The starting design is a 76-residue minibinder that lays a β-sheet against a mostly helical patch on adenylyl-sulfate kinase from Bacteroidota. All structures and binding effects here are computed rather than measured, so they may be mistaken.

Target sequence: MALIIQMTGLSGSGKTTLSKMLKTTLGEDSYRVALVDGDTYRATLCKDLGFSKADRIENIRRLGVVAVELSKEHDIVIIAAINPYEEGRNILLKYNSQLIYIKCDLQTLIERDPKGLYKRALLPEGQSGRIDQFTGISDVFEIPQEPAITIDTANTSVEECIAQLKVFILKYMNCKNNEFFATN

Starting binder: MLQLEFEFDFPSANLFLDEEDPGPIIIGFIDVKFPGEEEPELIVVSVQLDPDKEYTEEELKELVKEKLEKKVKEKQ

The predicted pose of the binder on its target:
């Protein structure tokens, strides 16, 4: 059975960048890695869903169904989505997924704002270009209570974040680092 | 991204085929309403593609259709 990982975190926290780099890096070690990126499926499988709490939870449920299908042909499946509610995370935990919190404080996200989304989410109500229902600004993001690991992207380089994530993943895949060496 | 519609031999169903990565894997999905059920069930399949082959749209549809039909029958 594949390792299913759920990455949760605010927009701009680094989920997509880290998941893509993990796929490449772990693939160099001959792991078959699949990505289930929530933004990708918003245009297709989940195009009927809005941004209510119920719709955000249903979005996660559907990503879980895709992840389970992909787990048949992969060693690792990474679900990368904001996933702001514990209820959505609990759906994915029922598949024995590992919860990774990609943390970046809101002030840093607003300052970096690489896509200009936070600037638009902070526009006055009714102003043209404003984004409504934006998680972390006008919508709730529930802080994960018991993640398997937290990665702080505000204060850690991408390279160091990948190193921490790779150690975590490989430890799970091989039980123990010492036993890994002993079996080679 | 490729989305396809076709009919099964069963009561009517809708197919949306999605390519997350145009290289090795194509995802097919369909909502199926089984007799006696009030709500449709989401059925998802994956097809591993050869990255060195070019596929026609019909070839992709048939690969996905075969897997979807098999999976729907297994849930009956």
């Amino acid at each position: 059975m594949a390792l299913i990982i759920q990455m949760t975190g605010l927009s701009g926290s680094g989920k997509t960048t880290l998941s893509k780099m993990l796929k490449t890096t772990l693939g160099e070690d001959s792991y078959r890695v699949a990505l289930v990126d929530g933004d990708t499926y918003r245009a297709t499988l989940c195009k009927d869903l809005g941004f209510s709490k119920a719709d955000r939870i249903e979005n996660i449920r559907r990503l879980g169904v895709v992840a389970v299908e992909l787990s048949k042909e992969h060693d690792i499946v990474i679900i990368a989505a904001i996933n702001p509610y514990e209820e959505g995370r609990n759906i994915l935990l029922k598949y024995n997924s590992q919860l990774i919190y990609i943390k970046c404080d809101l002030q840093t996200l607003i300052e970096r704002d690489p896509k200009g989304l936070y600037k638009r989410a902070l526009l006055p109500e009714g102003q043209s270009g404003r984004i409504d229902q934006f998680t972390g600004i006008s919508d709730v993001f529930e802080i994960p209570q018991e993640p398997a690991i937290t990665i702080d992207t505000a204060n850690t380089s991408v390279e160091e974040c990948i190193a921490q994530l790779k150690v975590f993943i490989l430890k799970y895949m091989n039980c123990k680092n010492n036993e890994f060496f002993a079996t080679n | 991204m490729l989305q396809l519609e076709f009919e099964f031999d069963f009561p009517s169903a809708n197919l949306f085929l999605d390519e997350e990565d145009p290289g090795p894997i194509i995802i097919g999905f369909i909502d199926v309403k089984f007799p006696g059920e009030e709500e449709p069930e989401l059925i998802v399949v994956s097809v591993q593609l050869d990255p060195d082959k070019e596929y026609t749209e019909e070839e992709l549809k048939e690969l996905v259709k075969e897997k979807l039909e098999k999976k729907v029958k297994e849930k009956q």

Binder I27 and F29 on strand 3, with L42 and V44 on strand 4, cover a largely nonpolar surface around target L45, V65, V66 and L70. Beside it, target E69 takes hydrogen bonds from binder S46 and a salt bridge from binder K71. In the binder's loops, M1 rests on target T44 and D21 pairs with target K23.

## Variant 1: Q3K

Q3K leaves predicted affinity about the same. The strand 1 glutamine only grazes target A43, T44 and K47, and the lysine finds no lasting partner, although the pose shifts. There seems to be little to lose here, and the starting design remains the baseline.

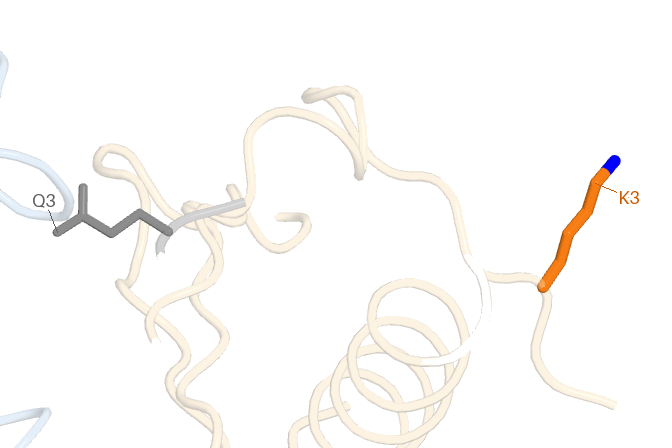
Q3K with the old binder overlaid on the new pose, old side chain gray and new orange; target residues, blue in close-ups, are too distant to appear. Here and below, any dashes link polar atoms that lie close in one sampled model; the text counts only contacts that most of the models share.

## Variant 2: I27T

With I27T, computed binding goes down. The isoleucine sits against target L70, whereas the threonine variant cannot be placed on the target with confidence. A smaller, more polar side chain is probably a poor partner for that leucine, so I27 stays.

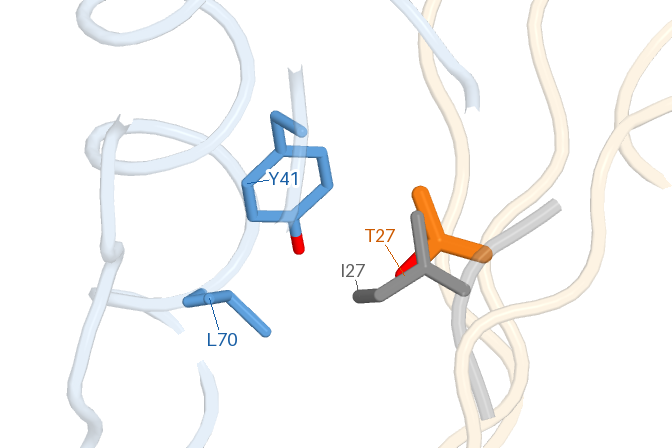
I27T beside target Y41 and L70.

## Variant 3: G23D

G23D brings a large increase in predicted affinity. The pose shifts, but neither residue at this binder loop position holds a steady contact with the target, so direct contacts don't explain the gain. Aspartate may restrict the loop or favor a different seating through its charge. This variant becomes the baseline.

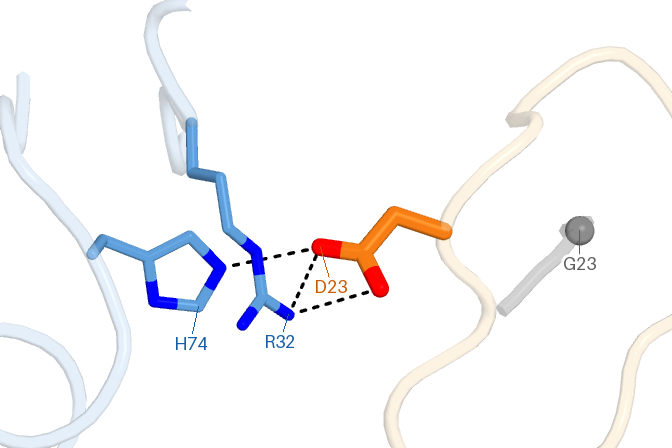
G23D with target R32 and H74, the old binder overlaid on the new pose.

## Variant 4: V44I

The predicted effect of V44I is strongly negative. Binder V44 nestles against V65, V66 and E69 on a target helix, and with isoleucine there is no reliable pose. The edit adds just one methylene group, which suggests a space that valine already fills. The baseline keeps valine.

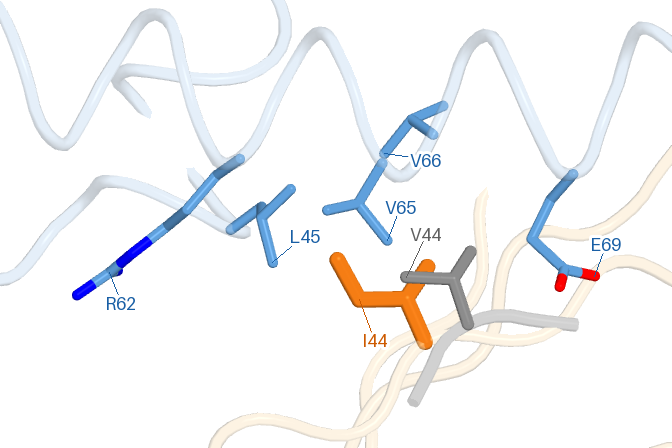
V44I among target L45, R62, V65, V66 and E69.

## Variant 5: S46K

Predicted affinity decreases with S46K, and the edit is dropped. The serine lies against target E69 and hydrogen-bonds to it through both backbone and side chain. Lysine instead touches target L70 and forms a salt bridge with target E73, while binder I25 loses contact with L70. A charge pair on a long, flexible side chain apparently cannot make up for those losses.

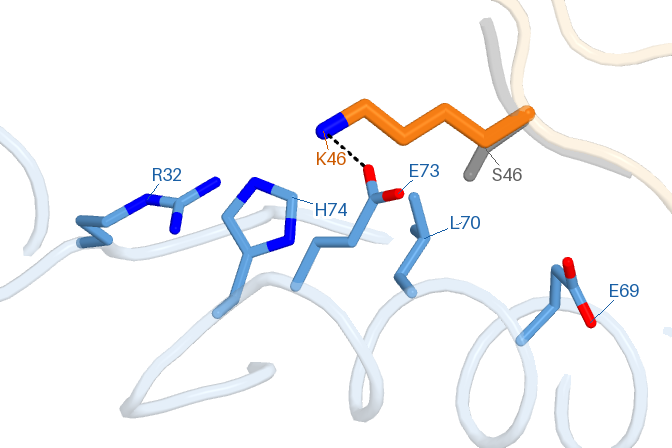
S46K with target R32, E69, L70, E73 and H74.

## Variant 6: D23W

D23W makes computed binding go down. The tryptophan reaches target R32, where the aspartate has no steady partner, so an added contact is no guarantee of improvement. Losing the negative charge or putting a bulky ring in this loop may cost more than the contact returns. Binder D23 is retained.

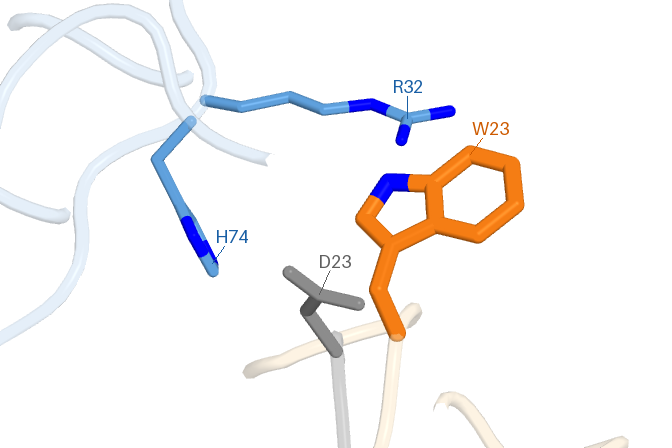
D23W near target R32 and H74.

## Variant 7: F29W

For F29W, the predicted effect is positive. Phenylalanine on strand 3 leans on target L45, and tryptophan keeps that contact while extending to target T44. The broader ring plausibly buries more surface at a spot with room for it. F29W joins G23D in the baseline.

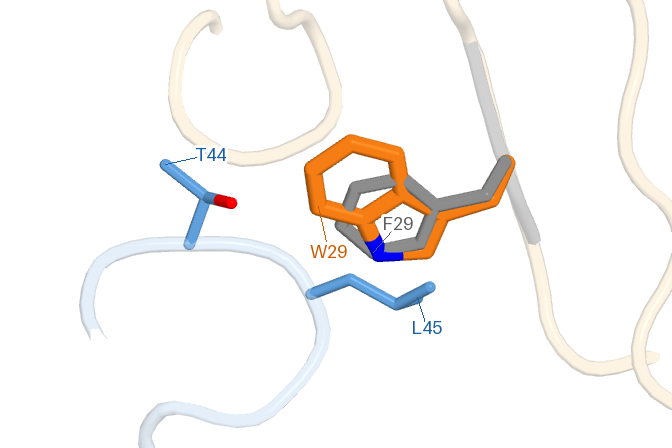
F29W against target T44 and L45.

## Variant 8: D21M

D21M decreases predicted affinity and is not kept. The loop aspartate forms a salt bridge with target K23, which neutral methionine cannot do, and no other contact replaces it. Binder F16 also comes away from target T40 and Y41, so the cost may extend beyond the missing charge pair.

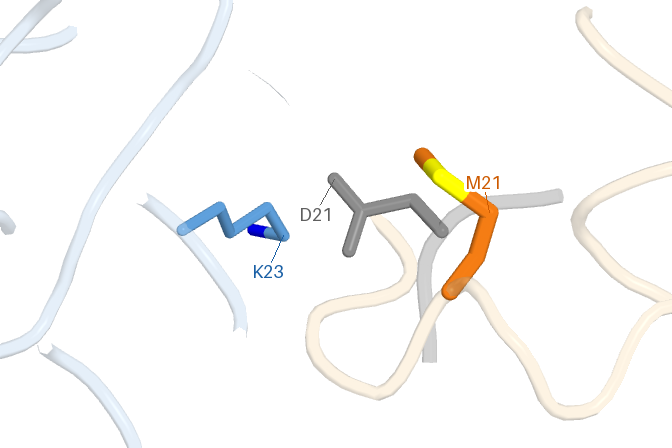
D21M and target K23.

## Variant 9: V44F

Computed binding goes down sharply with V44F. Valine's fit against target V65, V66 and E69 gives way to a pose too uncertain to interpret. Both isoleucine and phenylalanine are hydrophobic and larger than valine, which points to a size limit at this position. The baseline is unchanged.

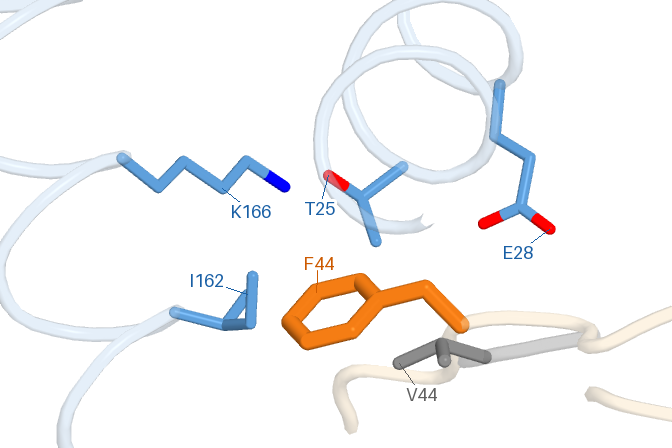
V44F with target T25, E28, I162 and K166, the old binder overlaid on the new pose.

## Variant 10: L42W

L42W has a large negative predicted effect, so leucine stays. Both side chains reach from strand 4 to target L45, R62 and V65, and the contacts alone don't account for the drop. One possibility is that the rigid indole fits awkwardly among neighbors that accommodate leucine well.

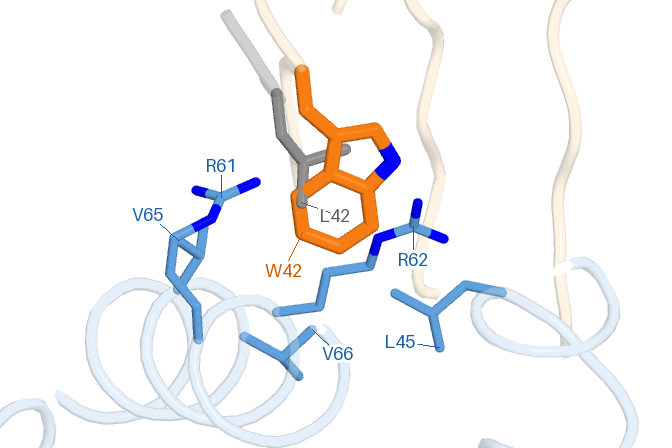
L42W among target L45, R61, R62, V65 and V66.

## Variant 11: V45D

With V45D, predicted affinity decreases. Binder V45 only brushes target E69, but aspartate puts a negative charge near that glutamate, and neighboring binder S46 loses its hydrogen bonds and packing with E69. Repulsion is the likely cause, showing how a marginal position can disturb the one next door. The edit is left out.

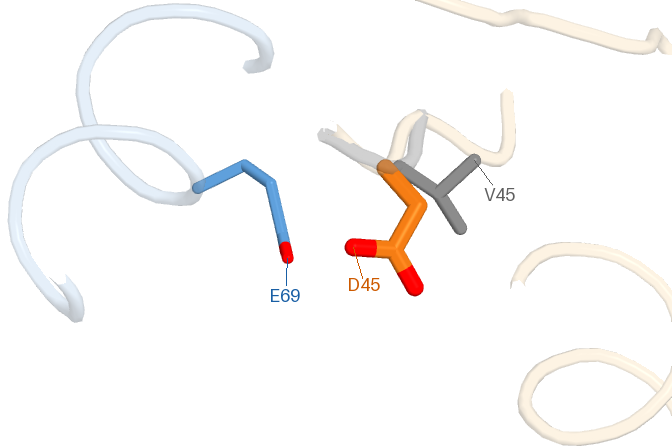
V45D next to target E69.

## Variant 12: F8T

Computed binding goes up with F8T. Neither residue at this loop position keeps in touch with the target, so the contacts offer no explanation. Replacing a large hydrophobic ring with a small polar group may suit the binder's own loop. The edit is carried forward alongside G23D/F29W.

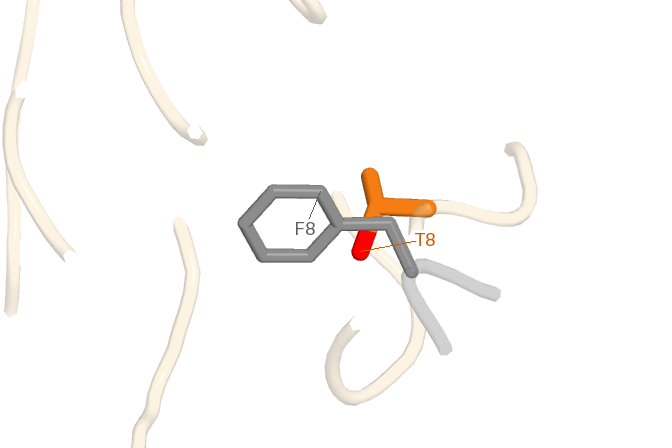
F8T, with no target residue near enough to show.

## Variant 13: P11G

P11G increases predicted affinity. This loop position also lacks a steady target contact before and after, so any benefit is presumably indirect. Glycine allows backbone angles that proline forbids and might let the loop relax. The baseline is now F8T/P11G/G23D/F29W.

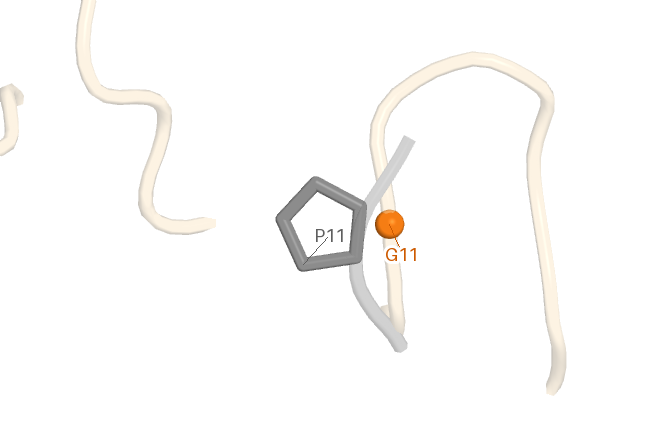
P11G, with no target residue within drawing range.

## Variant 14: F16W

The predicted effect of F16W is roughly neutral. Either ring on strand 2 lies across target T40, Y41 and T44, so the extra bulk reaches no new partner. Binder D23, which rests against target K23 in the current baseline, loses that packing in the variant. F16 stays.

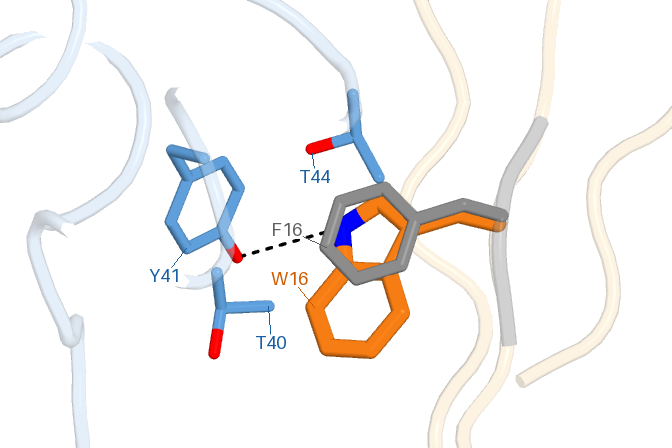
F16W over target T40, Y41 and T44.

## Variant 15: L42V

L42V sends computed binding down and is set aside. Leucine sits firmly against target L45, R62 and V65, while valine only skims L45, R61 and R62. Target K23 also changes partners, giving up its packing and salt bridge with binder D23 for a salt bridge with binder D21. Taken with L42W, this suggests the site needs leucine's reach without much more bulk.

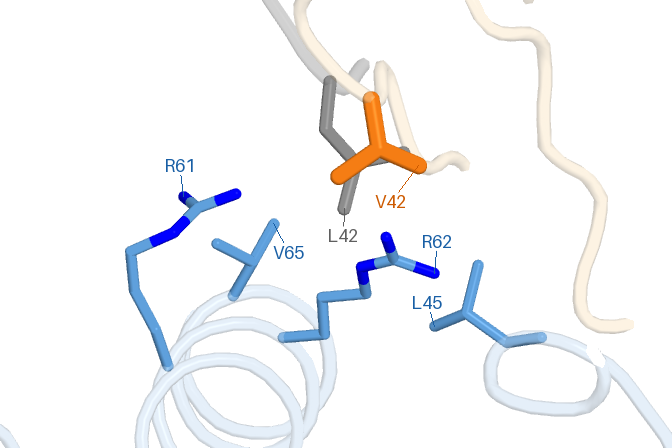
L42V with target L45, R61, R62 and V65.

## Variant 16: Q3M

Predicted affinity holds about level with Q3M. In this baseline, binder Q3 hydrogen-bonds to the backbone of target A43 and touches target T44. Methionine gives up the hydrogen bond but lies along target T44 and K47, possibly an even trade. Glutamine is kept.

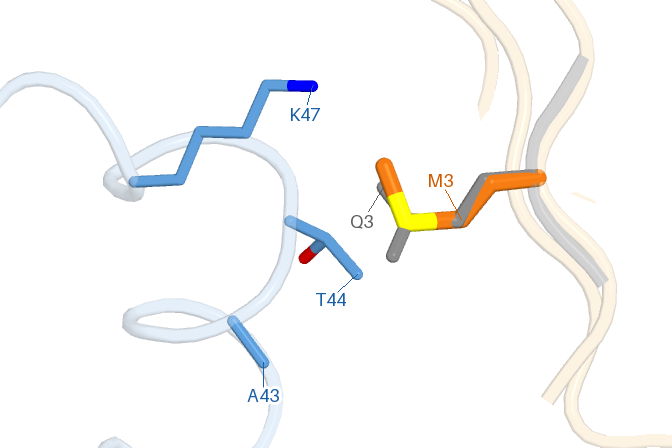
Q3M beside target A43, T44 and K47.

## Variant 17: D9E

D9E makes no appreciable difference to computed binding. The edit preserves the charge and slightly lengthens a loop side chain that has no steady target partner in either form. The baseline keeps D9.

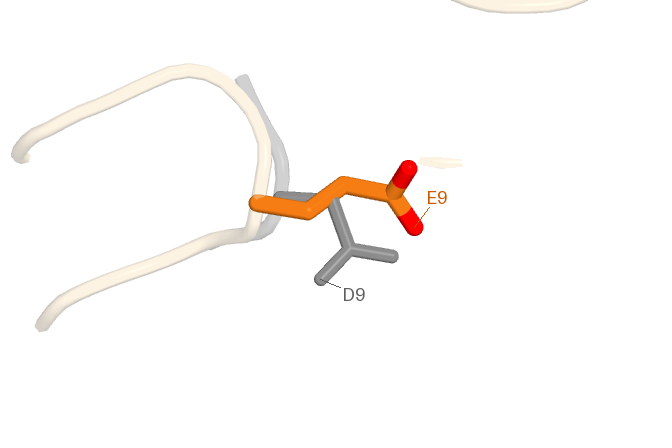
D9E, with no target residue close enough to appear.

## Variant 18: Q3L

With Q3L, the predicted effect is close to neutral, and the edit is not adopted. Leucine keeps the contact with target T44 but cannot make glutamine's hydrogen bond to the target A43 backbone, while binder M1 gains a contact with target T40. As with methionine, that hydrogen bond appears dispensable.

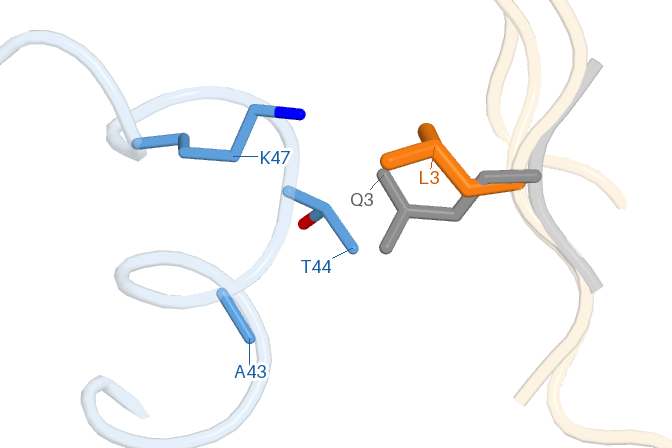
Q3L near target A43, T44 and K47.

## The resulting design

The best design overall is F8T/P11G/G23D/F29W, with a confidently modelled interface and much higher predicted affinity than the start.

Final binder: MLQLEFETDFGSANLFLDEEDPDPIIIGWIDVKFPGEEEPELIVVSVQLDPDKEYTEEELKELVKEKLEKKVKEKQ

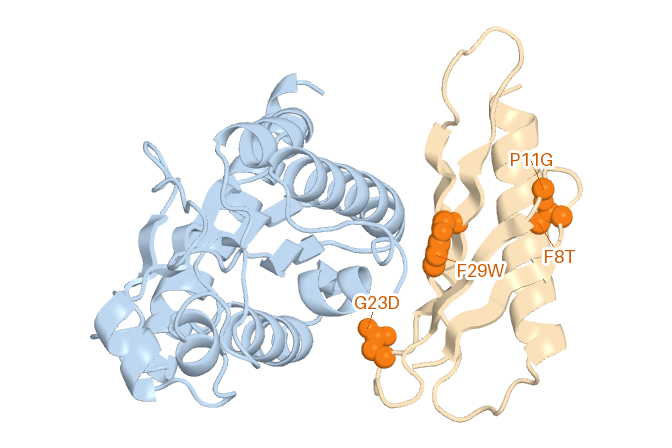
The whole final complex, target pale blue and binder pale orange, with side chains that differ from the start as orange spheres.

## What this target wants

The predictions favor a hydrophobic sheet face with closely matched side chain sizes. Binder position 44 prefers valine against target V65, V66 and E69, position 42 prefers leucine against target L45, R62 and V65, and position 27 suits a nonpolar isoleucine against target Y41 and L70. Aromatic bulk belongs near target T44, where tryptophan is favored at binder position 29 and either phenylalanine or tryptophan serves at 16.

Around that core, they favor serine at binder position 46 to hydrogen-bond with target E69, which also pairs with binder K71, and aspartates at 21 and 23 near target K23. Binder position 3 is tolerant, while T8 and G11 appear to help indirectly. The changes to avoid, by these predictions, are enlarging binder V44, making L42 shorter or much bulkier, making I27 polar, putting lysine at 46, swapping the aspartates at 21 or 23 for hydrophobic residues, and placing a negative charge beside target E69.